User: The target is a DUF7665 domain-containing protein from Pseudomonadota: MSAPSEFQTPDARAFSADVGGALFRLGEADGKWQLRKIAWPYALIDVVAVSGSFTFRFELSQFPVQPPTAQLWDPEADAPLPQQHWPQSRGGRIRDVFRPDWQQGTALYLACDRVTIQTHPGWSTQMPARLWRNDGSIVQYLEELHVLLNSPDFSPPLVAATPACM

The starting design is a 79-residue minibinder: RRRRARRRRRARRERRYRRRVRLLQRIVEEFGDDLNPEELRKMLRIVRRILRRIREEGFDEGIIEEAEAFLRELERRAR

Backbone model:
């Protein structure tokens, strides 16, 4: 399917423009993340960690007016990443963000995540600088993930995973 | 066996560095004069880091020459 003649919704066009922009592509060239594919309203993006990389499936409905929500993904199985392959936490921060029992693992506990924002209305007064803006970029979310996965808190999964980036 | 695995990992790193240089080149080709100074500074930092690693690893002269030529072009644009 080579022809991109199909109509795109405004949110899909905004996201396509975002990942085609210089900042997203500089992150790819810097080896921080890589777009795998877009299957609207989802996108698969790999984020590079201290060791290895992890695929995230973003749900992007109404992007960028609504923030994305993301979960750890197994791109080979096209399914949620089994918990034994999740990144581990030395100091607890990664455990606080990647919670298998939070929203049944379908969202990340981050100030820029749609589901987390929706469930914490007081955060707008407590940490306004970390919340999503209606003109936000996926780069905002990806930088948060990259900083986290390359922090001293990071520890590799309990079970070695199939490489997420091929 | 350990020696063969080391050679395969090194080859994968070299391919990744080549890909990263090509990605940066495509950004310059596509955006050209629309790249703002902060974007150019980021590109300079990335290319310099890649070149340092390529030299430390002792990879092929071709990738070093390619990265050096691109660095000179970026430096011209940043002046």
């Amino acid at each position: 399917m080579s022809a991109p003649s199909e109509f795109q919704t405004p949110d899909a066009r905004a996201f396509s423009a975002d990942v085609g922009g210089a900042l997203f592509r500089l992150g790819e060239a810097d080896g921080k993340w890589q777009l795998r594919k877009i299957a609207w309203p989802y996108a698969l993006i790999d984020v590079v960690a201290v060791s290895g990389s992890f695929t995230f499936r973003f749900e992007l409905s109404q992007f960028p007016v609504q923030p994305p929500t993301a979960q750890l993904w197994d791109p080979e199985a096209d399914a949620p990443l089994p918990q034994q392959h999740w990144p581990q936490s030395r100091g607890g921060r990664i455990r606080d963000v990647f919670r298998p029992d939070w929203q049944q693992g379908t969202a990340l506990y981050l100030a820029c995540d749609r589901v987390t924002i929706q469930t914490h209305p007081g955060w707008s007064t407590q940490m306004p600088a970390r919340l999503w803006r209606n003109d936000g970029s996926i780069v905002q979310y990806l930088e948060e993930l990259h900083v986290l996965l390359n922090s001293p808190d990071f520890s590799p999964p309990l079970v070695a995973a199939t490489p997420a980036c091929m | 066996r350990r020696r063969r695995a080391r050679r395969r990992r090194r080859a994968r790193r070299e391919r990744r560095y080549r890909r990263r240089v090509r990605l940066l080149q495509r950004i310059v080709e596509e955006f050209g004069d629309d790249l703002n100074p902060e974007e150019l500074r980021k590109m300079l930092r990335i290319v310099r880091r890649i070149l340092r690693r390529i030299r430390e690893e002792g990879f092929d002269e071709g990738i070093i020459e390619e990265a050096e030529a691109f660095l000179r072009e970026l430096e011209r644009r940043a002046r």

Where do they meet?

Model: Binder helices 1 (including positions 19 to 31) and 2 (including 39 to 49) lie against a mostly helical stretch of the target, from Gly21 to Asp30. All structures and binding outcomes here are computed, not measured. From here on, residues belong to the binder unless marked as the target's, and the baseline is the best design so far.

User: Trial 1 changes Phe31 to Leu and Glu39 to Asp. What happens?

Model: Phe31 rests on target Gly21 and Ala22, and Glu39 on target Ala22 and Leu26. The variant is predicted to bind far more weakly, with no reliable pose. Both replacements are smaller and may leave gaps.

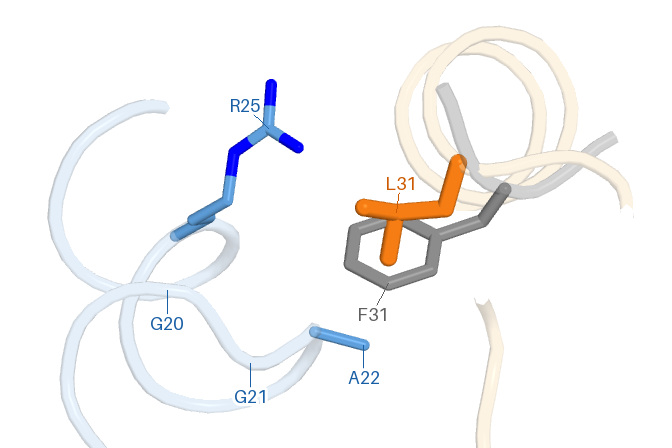
Phe31 to Leu near target Gly21 and Ala22, with the old side chain gray, the new one orange and the target blue. These views use one predicted model apiece and draw its polar contacts as dashes; some don't hold up in repeat predictions, and the text doesn't count them.

User: What about Ile27 to Asp with Ile46 to Tyr?

Model: Ile27 lies against target Arg25 and Leu26, and Ile46 against target Asp30. The pair is predicted to impair binding severely. No trustworthy pose emerges, perhaps because a charge or a bulky ring disrupts close packing.

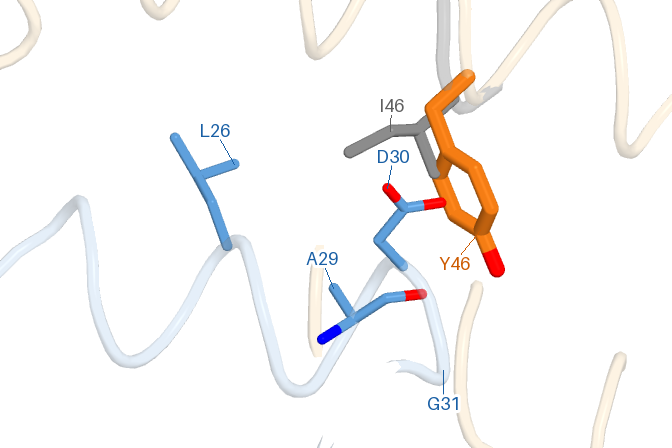
Ile46 to Tyr, laid onto the earlier pose, near target Leu26 and Asp30.

User: And Leu23 to Gln alone?

Model: Leu23 contacts target Glu28 and Ala29. This mutation is predicted to improve binding greatly and enters the baseline. Gln23 keeps the Ala29 contact, while Glu39 shifts from target Leu26 to target Leu23. A neutral amide may suit this spot beside an acid better than leucine does.

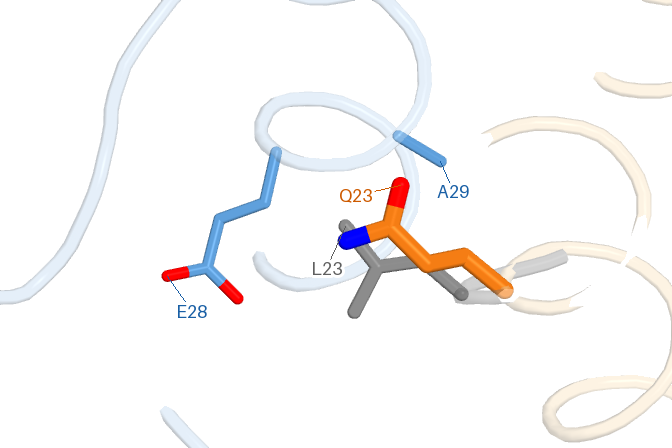
Leu23 to Gln beside target Glu28 and Ala29.

User: Trial 4 takes Gln23 to Val and Glu30 to Trp.

Model: Gln23 touches target Ala29, and Glu30 forms a salt bridge with target Arg25. The design is predicted to bind much more weakly, and its placement is uncertain. Losing the amide, the charge pair or both could explain this.

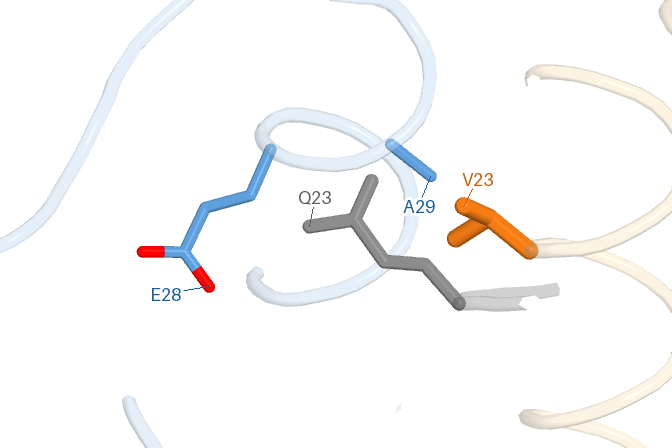
Gln23 to Val near target Glu28 and Ala29.

User: How do Arg20 to Gln and Arg26 to Tyr fare?

Model: In this baseline, Arg20 only grazes target Ala29, Asp30 and Gly31, and Arg26 grazes target Arg25. Predicted binding is about the same, so neither mutation is kept. Gln20 hydrogen-bonds to the backbone of target Ala29, without evident net benefit, and Tyr26 stays peripheral.

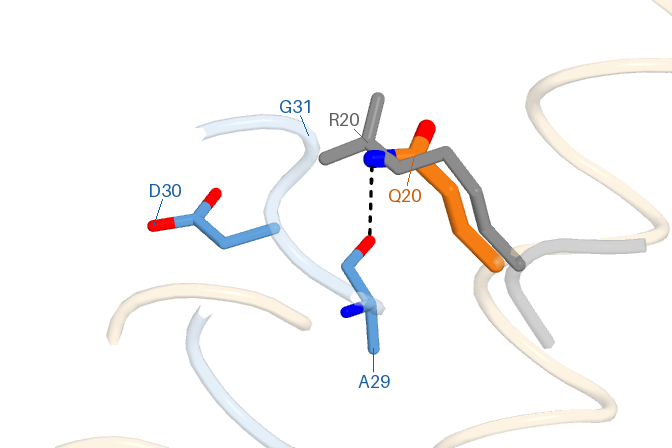
Arg20 to Gln near target Ala29, Asp30 and Gly31.

User: What if Glu30 goes to Leu and Phe31 to Arg?

Model: Glu30 pairs with target Arg25, and Phe31 covers target Gly21 and Ala22. These mutations are predicted to impair binding sharply, leaving no dependable pose. Removing an acid and adding a base near the target's arginine probably creates repulsion.

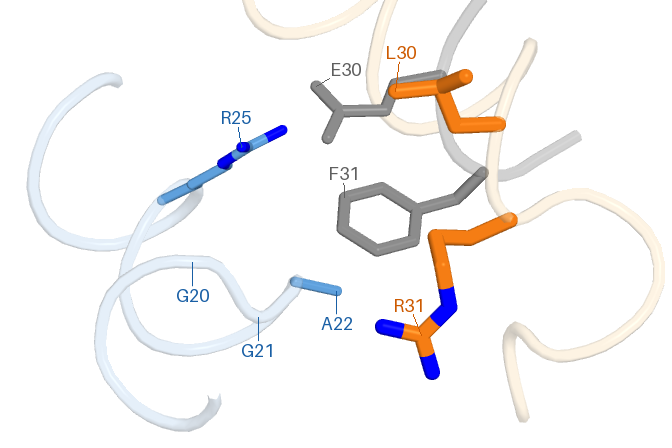
Phe31 to Arg and Glu30 to Leu near target Gly21, Ala22 and Arg25.

User: And Arg20 to His?

Model: Arg20 makes light contact around target Ala29 to Gly31. With histidine, the design is predicted to bind far more weakly. His20 just brushes target Ala29, and the contacts do not explain so large a loss.

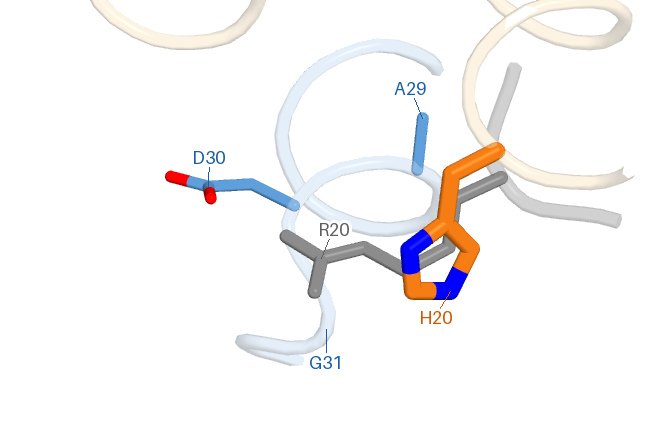
Arg20 to His near target Ala29, Asp30 and Gly31.

User: Trial 8 combines Arg19 to Lys and Arg26 to Asp.

Model: Arg19 has no steady target contact, and Arg26 skims target Arg25. The variant is predicted to bind more tightly and becomes the baseline. Lys19 and Asp26 only brush target Gln34 and Arg25, respectively. Reversing the charge near that arginine may help, though neither mutation is tested alone.

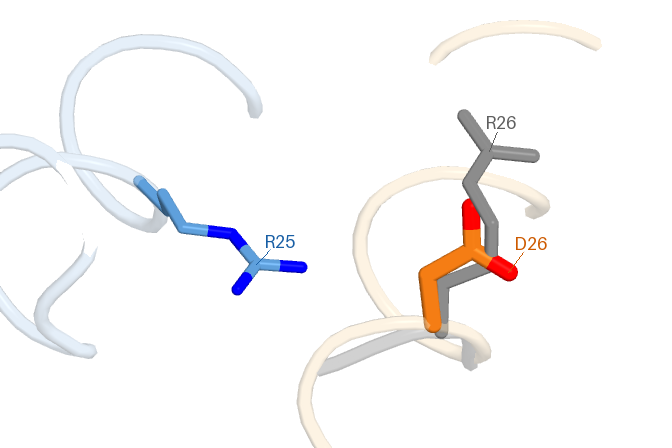
Arg26 to Asp beside target Arg25.

User: What about tyrosine for both Ile27 and Ile46?

Model: Ile27 sits on target Arg25 and Leu26, and Ile46 now on target Leu26 and Asp30. The pair is predicted to impair binding heavily. The pose changes: Tyr27 meets target Ala22 and Leu26, while Tyr46 meets target Leu23 and Val139 and hydrogen-bonds to target Glu143. The rings may be too large for the original fit.

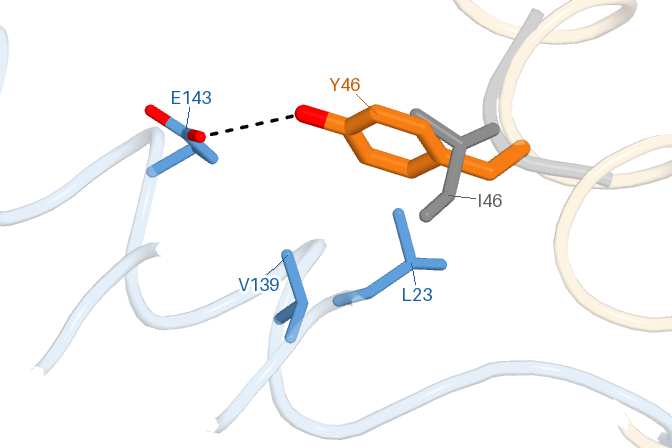
Ile46 to Tyr near target Leu23, Val139 and Glu143, with the old binder laid onto the new pose.

User: And Arg20 to Tyr with Ile46 to Ala?

Model: Arg20 now rests on target Ala29, and Ile46 on target Leu26 and Asp30. This design is predicted to bind more weakly. Tyr20 gains a hydrogen bond to target Asp30, but Ala46 hardly reaches target Leu26. Leu24 also loses target Ala29, and Ile27 loses target Leu26, so the lost packing may outweigh the new bond.

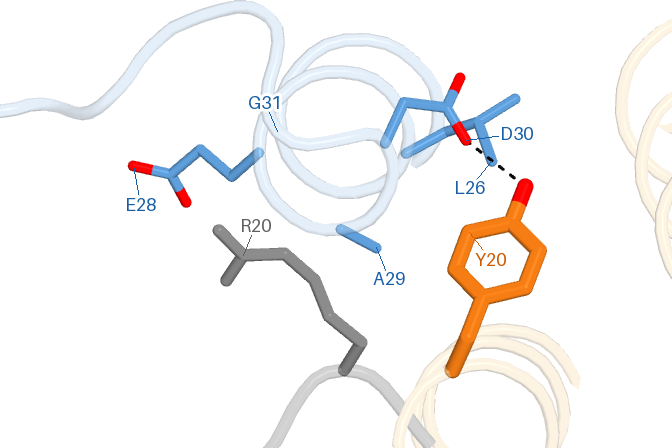
Arg20 to Tyr near target Ala29 and Asp30.

User: Trial 11 changes Phe31 to His and Glu39 to Trp.

Model: Phe31 lies over target Gly21 and Ala22, and Glu39 against target Leu23. Together the mutations are predicted to impair binding greatly. Trp39 spreads across target Ala22, Leu23 and Leu26, but His31 scarcely meets target Ala22. The added bulk apparently cannot replace the phenyl ring's packing, or is itself unwelcome.

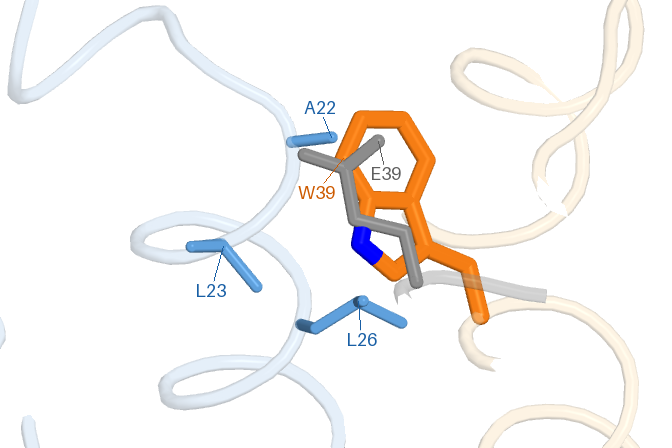
Glu39 to Trp near target Ala22, Leu23 and Leu26.

User: What follows from Ile27 to Glu and Glu39 to Leu?

Model: Ile27 contacts target Arg25 and Leu26, and Glu39 contacts target Leu23. The variant is predicted to bind much more weakly and has no credible pose. Burying a charge against target Leu26 is one plausible cost.

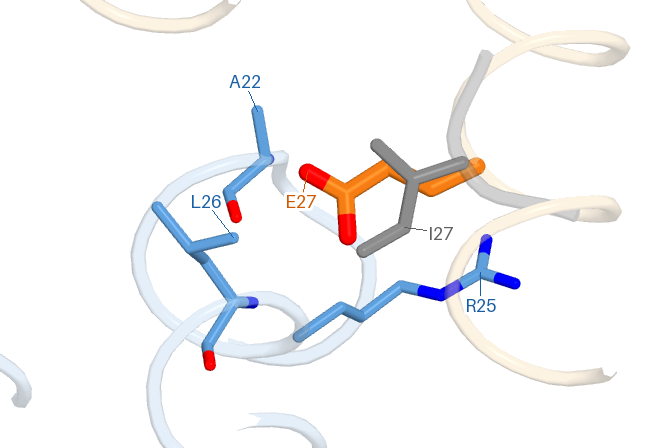
Ile27 to Glu near target Ala22, Arg25 and Leu26.

User: And Arg20 to Tyr with Ile46 to Leu?

Model: Arg20 meets target Ala29, and Ile46 meets target Leu26 and Asp30. This combination is predicted to impair binding severely, with no settled pose. Isoleucine's exact shape may matter, but Tyr20 could share the blame.

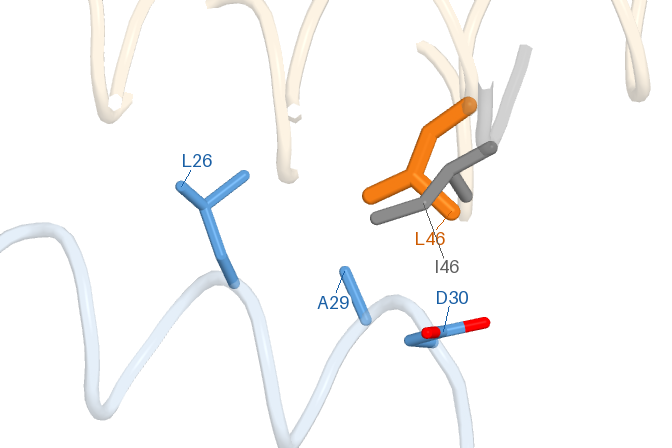
Ile46 to Leu near target Leu26, Ala29 and Asp30.

User: Trial 14 takes Gln23 to Glu and Asp26 to Val.

Model: Gln23 lies on target Ala29, and Asp26 lightly touches target Arg25. The design is predicted to bind more weakly. The contacts are unchanged, which suggests a charge effect: an acid arrives near target Glu28, and another disappears near target Arg25.

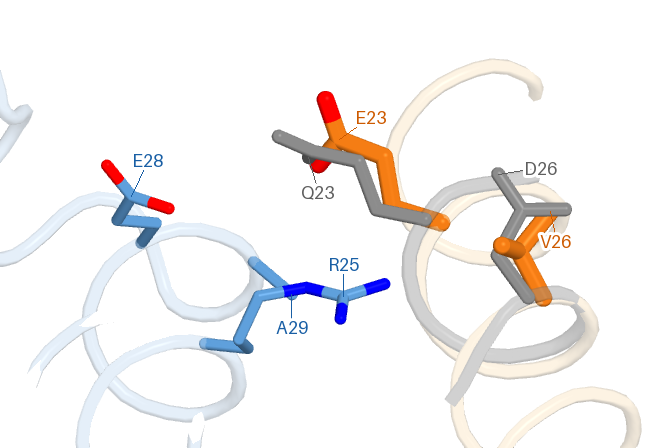
Gln23 to Glu and Asp26 to Val near target Arg25, Glu28 and Ala29.

User: How about Phe31 to Tyr and Glu39 to Ser?

Model: Phe31 covers target Gly21 and Ala22, and Glu39 touches target Leu23. The pair is predicted to impair binding sharply, and the binder cannot be placed reliably. The added hydroxyl may not fit, or serine may be too short.

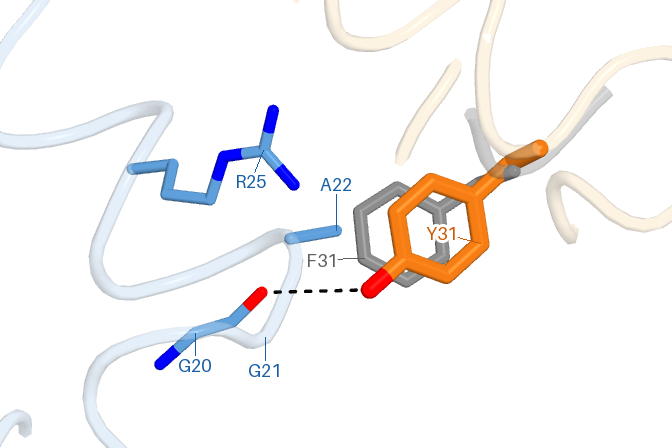
Phe31 to Tyr near target Gly21, Ala22 and Arg25.

User: And Glu30 to Asp with Lys42 to Leu?

Model: Glu30 bridges to target Arg25, and Lys42 leans on target Leu23. The variant is predicted to bind more tightly, so both mutations join the baseline. Asp30 preserves the salt bridge, and Leu42 settles against target Leu26. Better nonpolar packing is a likely reason, though the shorter acid may contribute.

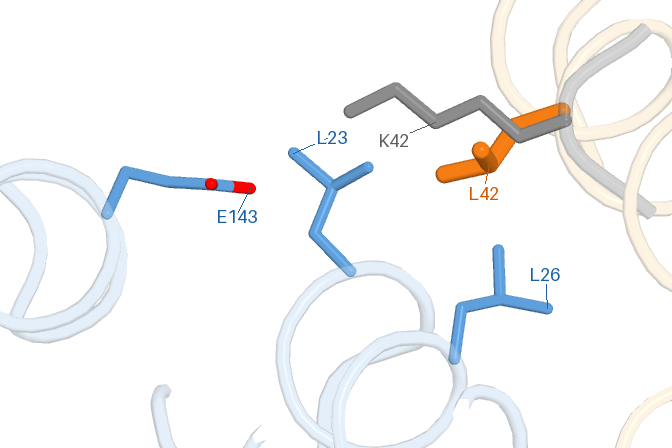
Lys42 to Leu near target Leu23, Leu26 and Glu143.

User: What does Arg49 to Lys do?

Model: Arg49 forms a salt bridge with target Asp30. Predicted binding is essentially unchanged, and the baseline keeps arginine. Lys49 makes the same bridge, suggesting that either positive side chain serves.

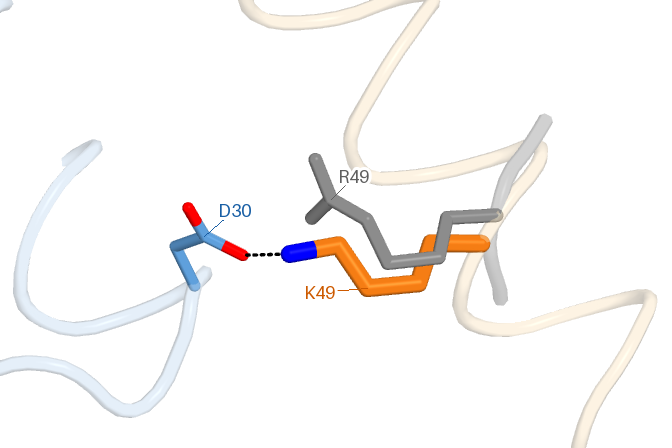
Arg49 to Lys beside target Asp30.

User: Which design is best overall?

Model: The design from trial 16: RRRRARRRRRARRERRYRKRVRQLQDIVEDFGDDLNPEELRLMLRIVRRILRRIREEGFDEGIIEEAEAFLRELERRAR

It carries Arg19 to Lys, Leu23 to Gln, Arg26 to Asp, Glu30 to Asp and Lys42 to Leu. It is predicted to bind far more tightly than the start, with a confidently modelled interface.

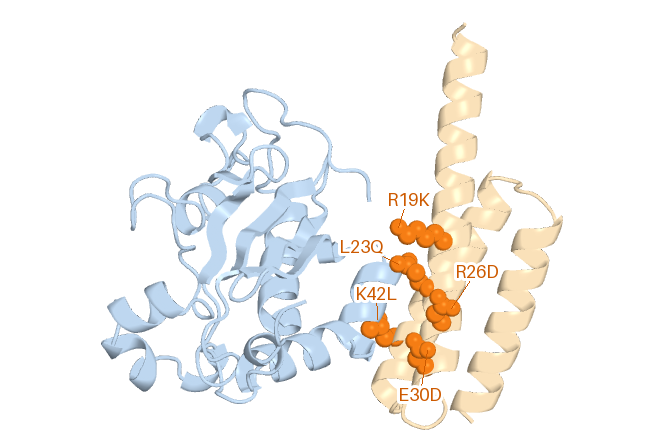
The final complex, with the target pale blue, the binder pale orange and the changed side chains as orange spheres.

User: So what does this target want from a binder?

Model: The predictions favor a snug nonpolar core, with Ile27, Leu42, Met43 and Ile46 around target Leu26, Phe31 over target Gly21 and Ala22, and Glu39 against target Ala22 and Leu23. Near target Ala29, they favor neutral, polar Gln23, alongside Leu24 and Arg20. At the edges, they favor complementary charges: acids at 26 and 30 near target Arg25, and arginine or lysine at 49 opposite target Asp30.

They argue against histidine at 20, acids at 27, tyrosine at 27 or 46, and losing the acid at 30. Every replacement tried for Ile27, Phe31, Glu39 or Ile46 also fares poorly, but always in a pair, so each one's individual cost remains uncertain.